Redesigning a nanobody against a bacterial acyl-CoA thioester hydrolase

The site on this bacterial acyl-CoA thioester hydrolase poses a mixed chemical problem. Two helices present small or greasy side chains and exposed backbone, while the neighbouring loop is rich in acids. A binder has to cover the nonpolar surface while finding partners for any polar groups it buries. All structures and outcomes here come from computational prediction, and none has been checked by experiment.

Target: MHTLPIQLRFNDIDTMGHVNNAVIMEFFDLGKARFFHECGFDTDMEDFTVMVVHVEVDFRGQIHLYDNVSVETAVERVGNKSLHLFQRVVKADGTLCAECRTVMSGYSRSAGTSAAIPDAVRALLTA

Starting nanobody: EVQLVESGGGLVQAGGSLRLSCVASGITFPPKIMAWYRQPPGNERDWVATITSKRTYFADSVKGRFTVSRDNAKNTLYLQMNSLEPEDTATYYCWDHKYKIWGQGTLVTVSS

A model of the two together, with the target as the first chain:
């Protein structure tokens, strides 16, 4: 389970006094990006990448400006062309704020289509 | 032209060691992701180890026995193989993720 602390900003708070649900989606995206960066799967300049194709989110609790929150990211499984992630936004006291399941598809930029995850890259994702 | 050339294979007795080299040319070195694979006689190619800019990863069958390193001045990737077993007998290939290319391979034979 990879953990990324989130620095909340005034602009993250909506008129109802808590973090907007759309902003929570941004926390999940940042969690994925940091996870890939830290395992060495930095594909911005590579032909093979992964792209989000499906997202399911459950909002379980509100987040307020002075809350201390983190995004947790784990790989649930790696298929031939797919990567299945589970993520949570949690407060420092263990309160669950949101859960997210993401399906990403392997993609080749040069071919313009889905691609199998190479075994060498699979190792980075399952370690 | 992008090329990978493996060397250092040979015959070794069980318990012995070998160091394989993969010299890369025509690429910006060090590449972000490179790997070692091996193909045992009569079998499919198996993943052995991966090196990234951040860390190294190993197949369970070789953990603790194999290590991977780079020499940036020589554009060379290394696979250090220790405590070799007959099951390690294979042709070893270097692979570059960016260009999706393989070397020609170097044969390692481990005798009992």

Numbering is sequential along each chain and follows no antibody scheme. Initially, the binder's framework residues Tyr37 and Trp47 and its CDR3 residue Trp95 gather around target Ala120. CDR2 lies across target His37 to Gly40 and Ala123 to Ala127, while CDR3 also reaches target Glu46 and Phe48. Each step makes replacements in the reference, the best design so far.

Step 1. Replacing Lys54 with Arg in CDR2 is predicted to be harmless but no help, so the reference stays. Lysine hydrogen-bonds to target His37 and touches Glu38 and Gly40. Arginine, with more donors, adds a bond to the His37 backbone but gives up Gly40, apparently an even trade.

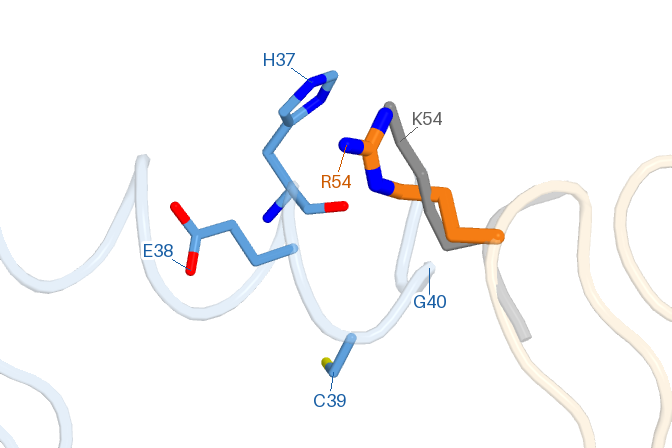
Lys54 to Arg beside target His37 to Gly40, with the old side chain in gray, the new one in orange and target residues in blue. Here and below, any dashes link polar atoms that lie close in one sampled model; the text follows the consensus of the predictions, so the two can differ.

Step 2. With Lys54 to Arg and, in CDR3, Lys100 to Gln, the modelled interface improves, and both enter the reference. Arg54 behaves as before, which points to Gln100 as the difference. Lys100 grazes target Asp47 and Phe48, whereas glutamine grazes Phe48 and Pro118. Binder His97 gains a hydrogen bond to target Glu46 and loses Val121. A neutral amide may sit more easily beside nonpolar residues, though such faint contacts explain little.

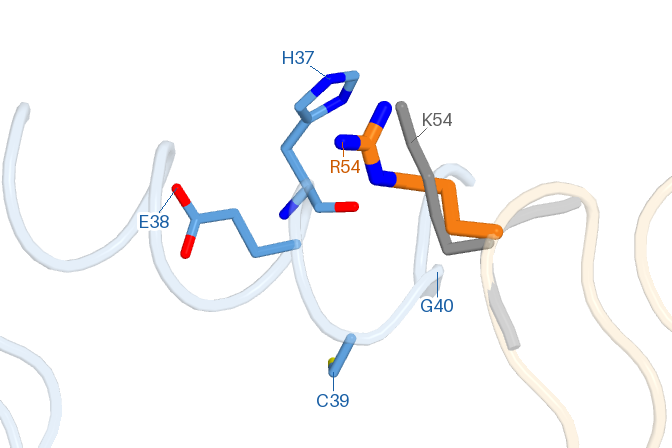
Lys54 to Arg with target His37, Glu38, Cys39 and Gly40.

Step 3. Arg54 to Asn together with His97 to Gln is predicted to be harmful. The shorter Asn54 loses its hold on target His37 and Glu38. In CDR3, Gln97 touches only target Met45, giving up histidine's bond to Glu46 and its contacts with Thr43 and Phe48. Either loss could be responsible.

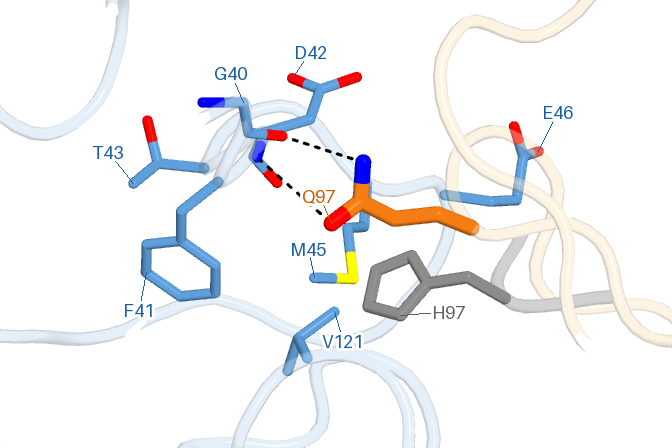
His97 to Gln beside the target loop from Gly40 to Glu46.

Step 4. Thr52 to Ile, in CDR2, makes the modelled interface deteriorate sharply, leaving no dependable placement for the binder. Threonine fits against target Gly40 and Leu124. Isoleucine keeps the branching but swaps the hydroxyl for a larger hydrocarbon group, so the space is probably tight, in need of some polarity, or both.

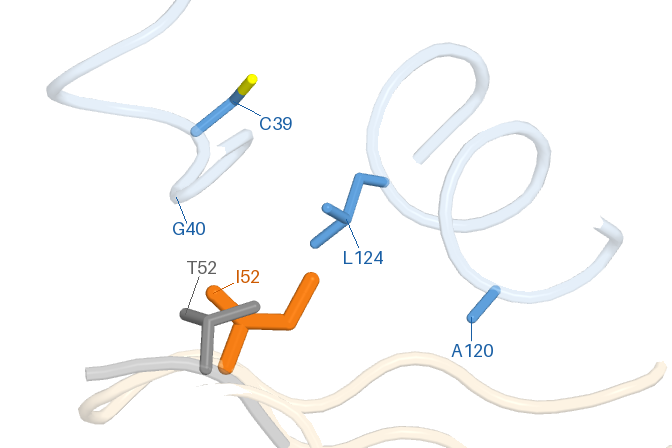
Thr52 to Ile near target Cys39, Gly40, Ala120 and Leu124.

Step 5. When Arg54 becomes Pro and Tyr57 becomes Arg, both in CDR2, the modelled interface deteriorates. Proline has no donor for target His37 and touches only Gly40. Tyr57 bonds to the target's Cys39 backbone and covers Ala123, Leu124 and Ala127, but arginine keeps only Ala123, bonding to its backbone. Binder His97 also loses its bond to target Glu46, and new contacts nearby apparently fail to compensate.

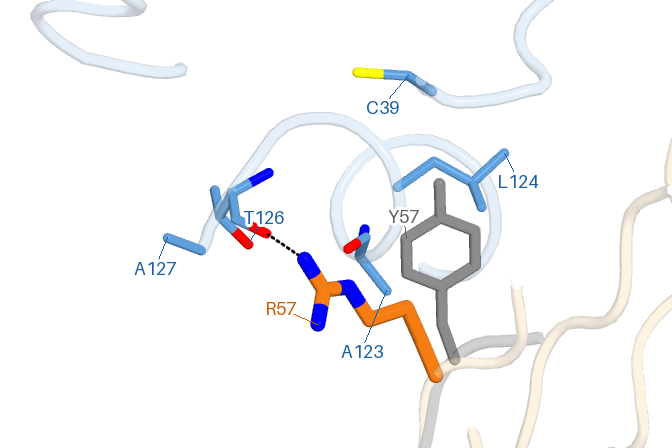
Tyr57 to Arg near target Cys39, Ala123, Leu124 and Ala127.

Step 6. Thr50 to Val with Thr52 to Ser is predicted to be very harmful. Valine touches target Ala120 and Leu124 but lacks the hydroxyl that lets Thr50 bond to the Ala120 backbone. Ser52 retains target Gly40 and Leu124 and bonds to the Cys39 backbone, while binder Tyr57 loses its own bond there. The missing hydroxyl is a plausible culprit, but these CDR2 replacements are not tested separately.

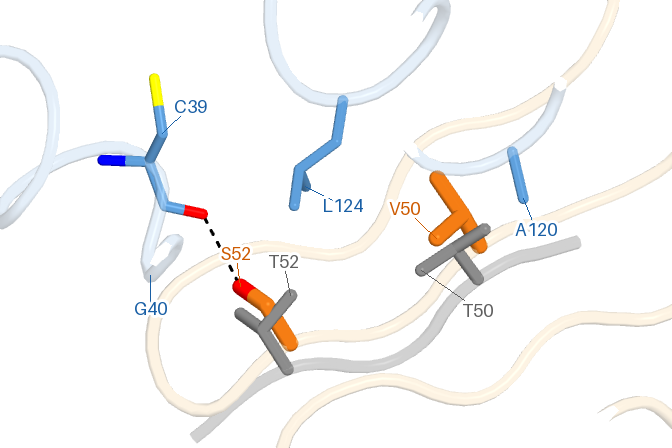
Thr52 to Ser and Thr50 to Val with target Cys39, Gly40, Ala120 and Leu124.

Step 7. Shortening Ile33 to Val in CDR1 is predicted to be harmful. Isoleucine rests against target Phe41, whereas valine meets Asp44 and Met45. Binder Lys32 gains contacts along the acidic loop, but binder Thr52 loses target Gly40, and His97 its bond to target Glu46. Removing one carbon seems enough to shift how the loop sits against the nanobody.

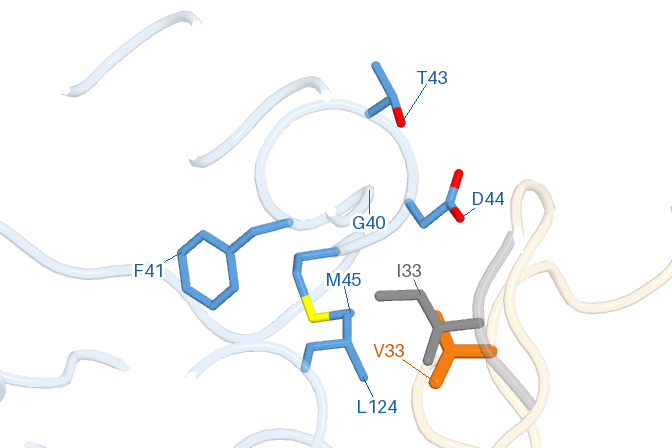
Ile33 to Val near target Phe41, Asp44 and Met45.

Step 8. The modelled interface deteriorates severely with Ile33 to Gly and Arg54 to Ile. No reliable complex emerges, so the new contacts cannot be read. Chemically, glycine removes the side chain that meets target Phe41, and isoleucine removes the donors that engage target His37.

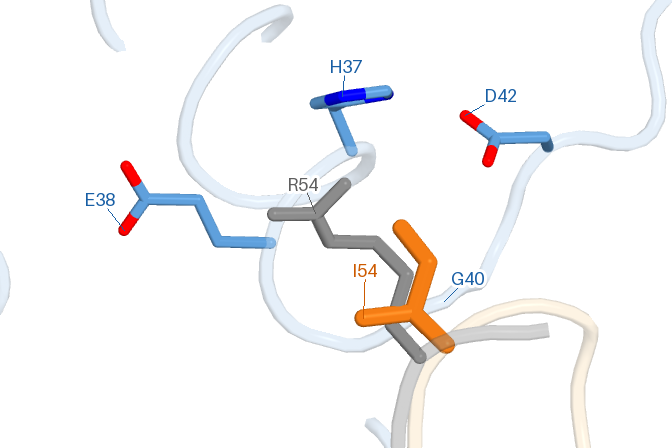
Arg54 to Ile, laid onto the earlier design's pose, near target His37, Glu38, Gly40 and Asp42.

Step 9. Arg55 to Lys with Tyr57 to Trp, both in CDR2, is predicted to be strongly harmful, and the binder's position becomes uncertain. Arg55 only brushes target Glu38 and Cys39, and lysine preserves its charge. Suspicion therefore leans toward the bulky indole crowding target Ala123 to Ala127, although the pair cannot settle it.

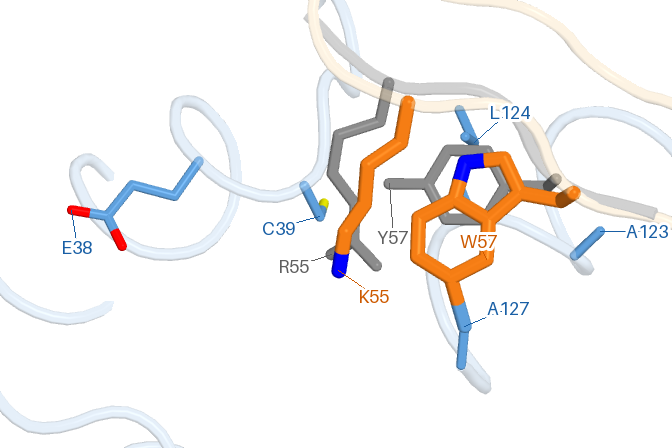
Tyr57 to Trp and Arg55 to Lys near target Glu38, Cys39, Ala123, Leu124 and Ala127.

Step 10. On changing Thr52 to Gly and Tyr57 to Asn, the modelled interface deteriorates markedly. Gly52 leaves target Gly40 and only skims Cys39 and Leu124. Asn57 bonds to the target's Ala123 backbone but abandons Cys39, Leu124 and Ala127. Binder Arg54 also loses its side-chain contact with target His37, suggesting that CDR2 loosens more widely.

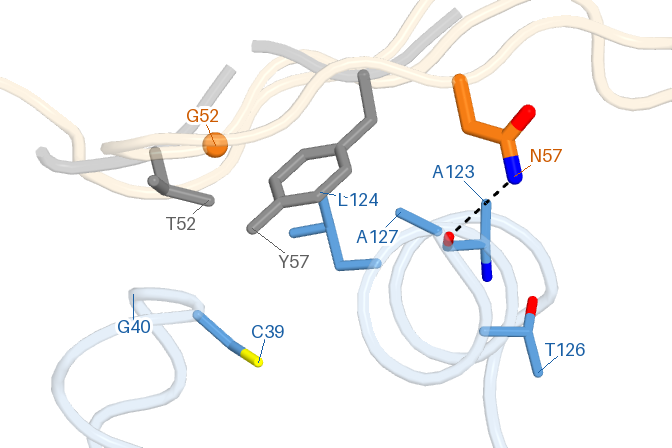
Tyr57 to Asn and Thr52 to Gly with target Cys39, Gly40, Ala123, Leu124 and Ala127.

Step 11. Thr28 to Asp in CDR1 with Tyr57 to Val is predicted to be helpful, and both are carried forward. Position 28 stays clear of the target before and after. Valine keeps nonpolar contact with target Ala123 and Ala127, and binder Arg55 takes over tyrosine's bond to the target's Cys39 backbone. Binder Ile33 gains target Leu124, and binder Thr50 closes on target Ala120. A compact side chain plausibly lets its neighbours settle in, though Asp28 may contribute indirectly.

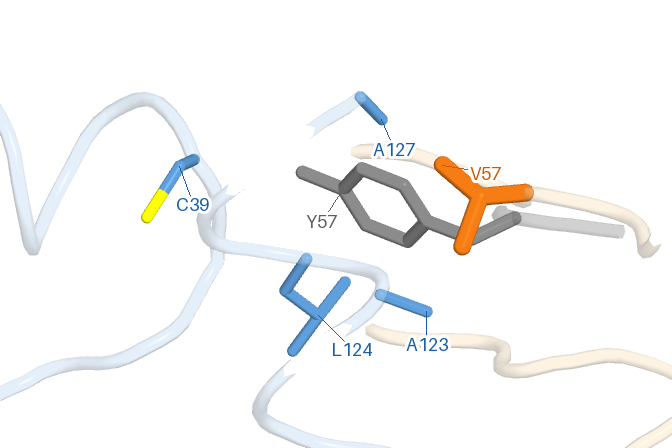
Tyr57 to Val with target Cys39, Ala123, Leu124 and Ala127.

Step 12. Thr52 to His and Arg55 to Met make the modelled interface deteriorate greatly, with no trustworthy arrangement of the two chains. In the reference, Arg55 bridges the helices by bonding to the backbones of target Cys39 and Leu124, which methionine's side chain cannot do. Histidine may also overfill the space beside target Gly40 and Leu124.

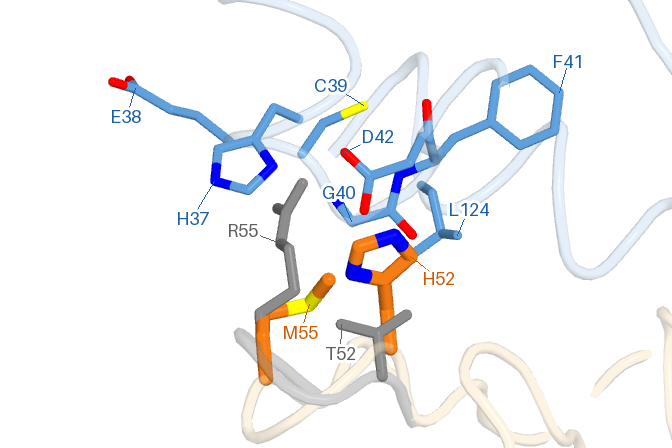
Arg55 to Met and Thr52 to His, laid onto the earlier design's pose, near target Cys39, Gly40 and Leu124.

Step 13. The combination of Ile33 to Leu and Arg55 to Gly is predicted to be harmful. Leucine keeps target Leu124 but misses Phe41, hinting that shape matters as well as greasiness. Gly55 forfeits the bridge between the helices, and binder Arg54 exchanges its side-chain bond with target His37 for one to the Glu38 backbone.

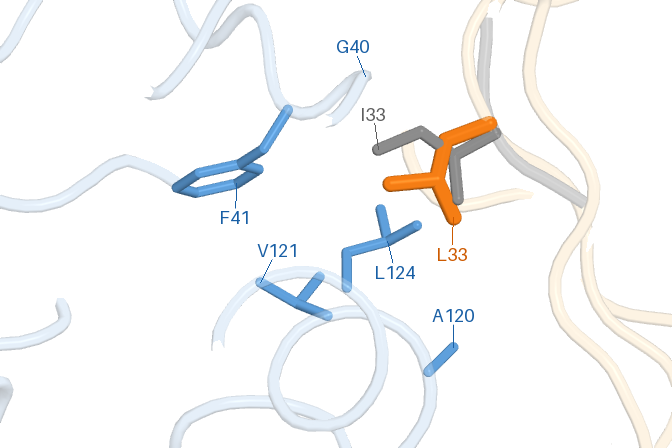
Ile33 to Leu near target Gly40, Phe41 and Leu124.

Step 14. With Arg54 to Phe and Arg55 to Tyr, the modelled interface deteriorates steeply. Phe54 lies against target His37, Glu38 and Gly40 but cannot hydrogen-bond. Tyr55 keeps the bond to the target's Cys39 backbone and loses the one to Leu124, while binder Val57 leaves target Ala123. Aromatic contact seems a poor substitute for flexible, charged donors at these helix ends.

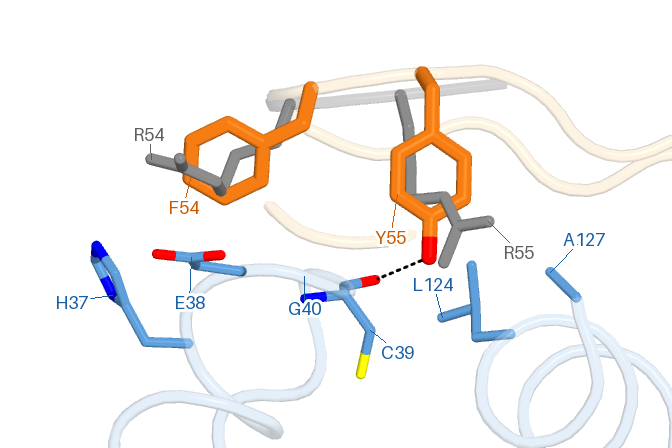
Arg55 to Tyr and Arg54 to Phe with target His37 to Gly40, Leu124 and Ala127.

Step 15. Thr52 to Gly with His97 to Lys is predicted to be harmful. Lys97 forms a salt bridge with target Glu46 and touches Phe41 and Val121 in place of Phe48, and other CDR3 residues gain bonds to target Asp47. However, Gly52 loses target Gly40 and Leu124, and binder Lys32 loses a salt bridge with target Asp44. These losses may mask any merit in the lysine.

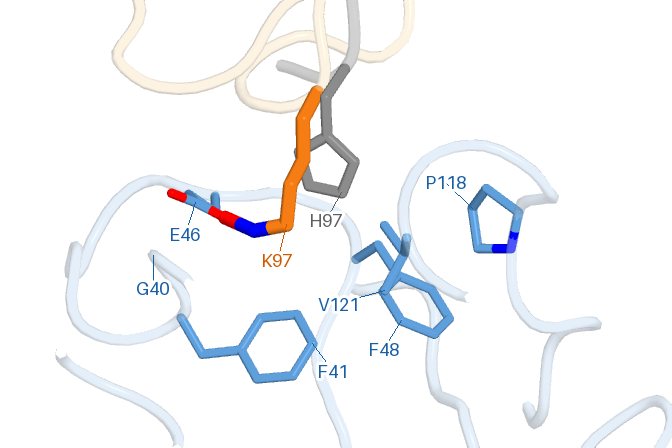
His97 to Lys near target Phe41, Glu46, Phe48 and Val121.

Step 16. Thr50 to Tyr alongside Arg54 to Glu is predicted to be very harmful, and no convincing complex forms. Tyrosine puts a large ring where threonine fits closely against target Ala120 and Leu124. Glutamate trades the donors to target His37 for a negative charge near Glu38. Crowding and repulsion are both reasonable explanations.

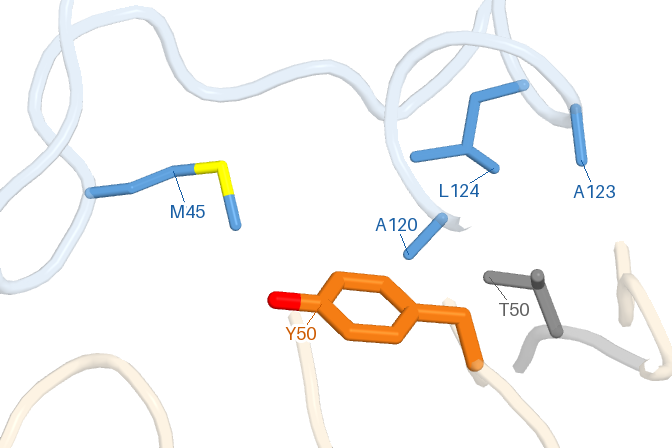
Thr50 to Tyr near target Met45, Ala120, Ala123 and Leu124.

Step 17. His97 to Asn improves the modelled interface and joins the reference. Asparagine keeps histidine's bond to target Glu46 and its contact with Phe48, and adds a bond to the Phe48 backbone and a backbone-to-backbone bond with Asp47. Binder Lys32 gains a salt bridge with target Asp42 and a backbone bond to Glu46. The short amide probably lets the loops draw together, which the longer glutamine does not achieve in step 3, albeit in a different background.

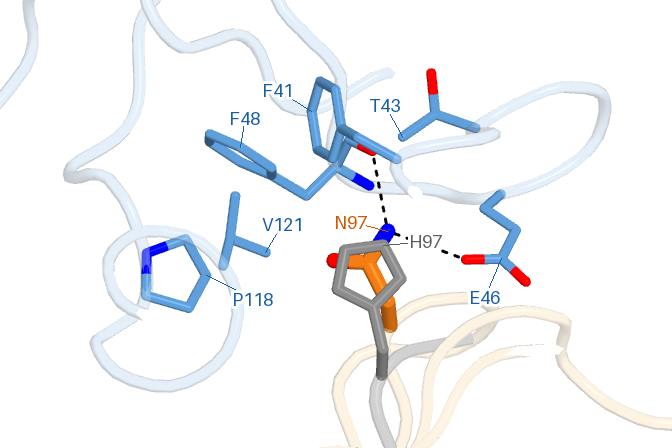
His97 to Asn with target Phe41, Thr43, Glu46 and Phe48.

Step 18. For Thr52 to Ile with Val57 to Thr, the modelled interface deteriorates drastically, and the binder has no credible placement. Thr57 brings a hydroxyl to the nonpolar contact with target Ala123 and Ala127. But Ile52, facing target Gly40 and Leu124, has a similar effect alone in step 4, so little can be inferred about Thr57.

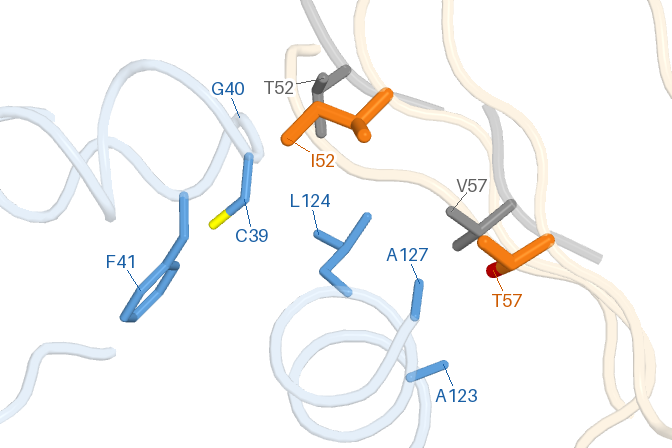
Thr52 to Ile and Val57 to Thr near target Gly40, Ala123, Leu124 and Ala127.

The best design is that of step 17, carrying Asp28, Arg54, Val57, Asn97 and Gln100. Its predicted interface is confident and far better than that of the start.

Final nanobody: EVQLVESGGGLVQAGGSLRLSCVASGIDFPPKIMAWYRQPPGNERDWVATITSRRTVFADSVKGRFTVSRDNAKNTLYLQMNSLEPEDTATYYCWDNKYQIWGQGTLVTVSS

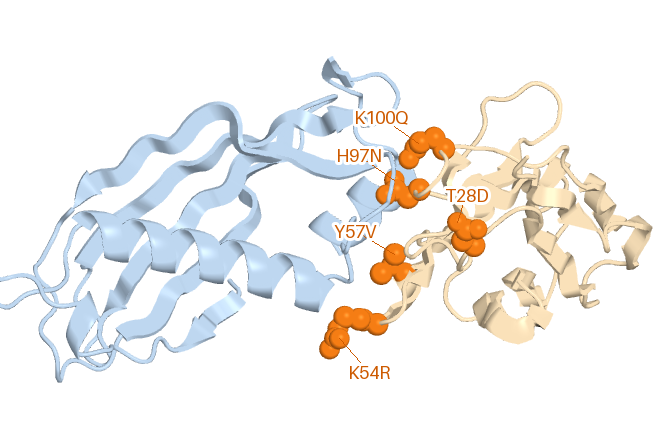
The whole final complex, with the target in pale blue, the binder in pale orange and side chains that differ from the start as orange spheres.

The predictions favor a close fit around target Ala120 and Leu124, flanked by hydrogen bonds, many of them to backbone. Binder Tyr37, Trp47 and Trp95 surround target Ala120, though they are never varied. Beside them, the models prefer threonine at binder positions 50 and 52, Ile33 against target Phe41, and a compact nonpolar Val57 over target Ala123 and Ala127. The helix ends suit long, basic donors: Arg or Lys at binder position 54 for target His37, and Arg55 between target Cys39 and Leu124. Along the acidic loop, the favored design uses a short amide at position 97 for target Glu46 to Phe48, neutral Gln100 nearby, and Lys32 paired with target Asp42.

The clearest things to avoid are isoleucine at binder position 52 and trimming Ile33, each predicted to be harmful on its own. Paired replacements also argue, less decisively, against otherwise resizing either threonine, removing the hydroxyl at 50, placing tryptophan or polar groups at 57, and stripping the basic side chains from 54 and 55.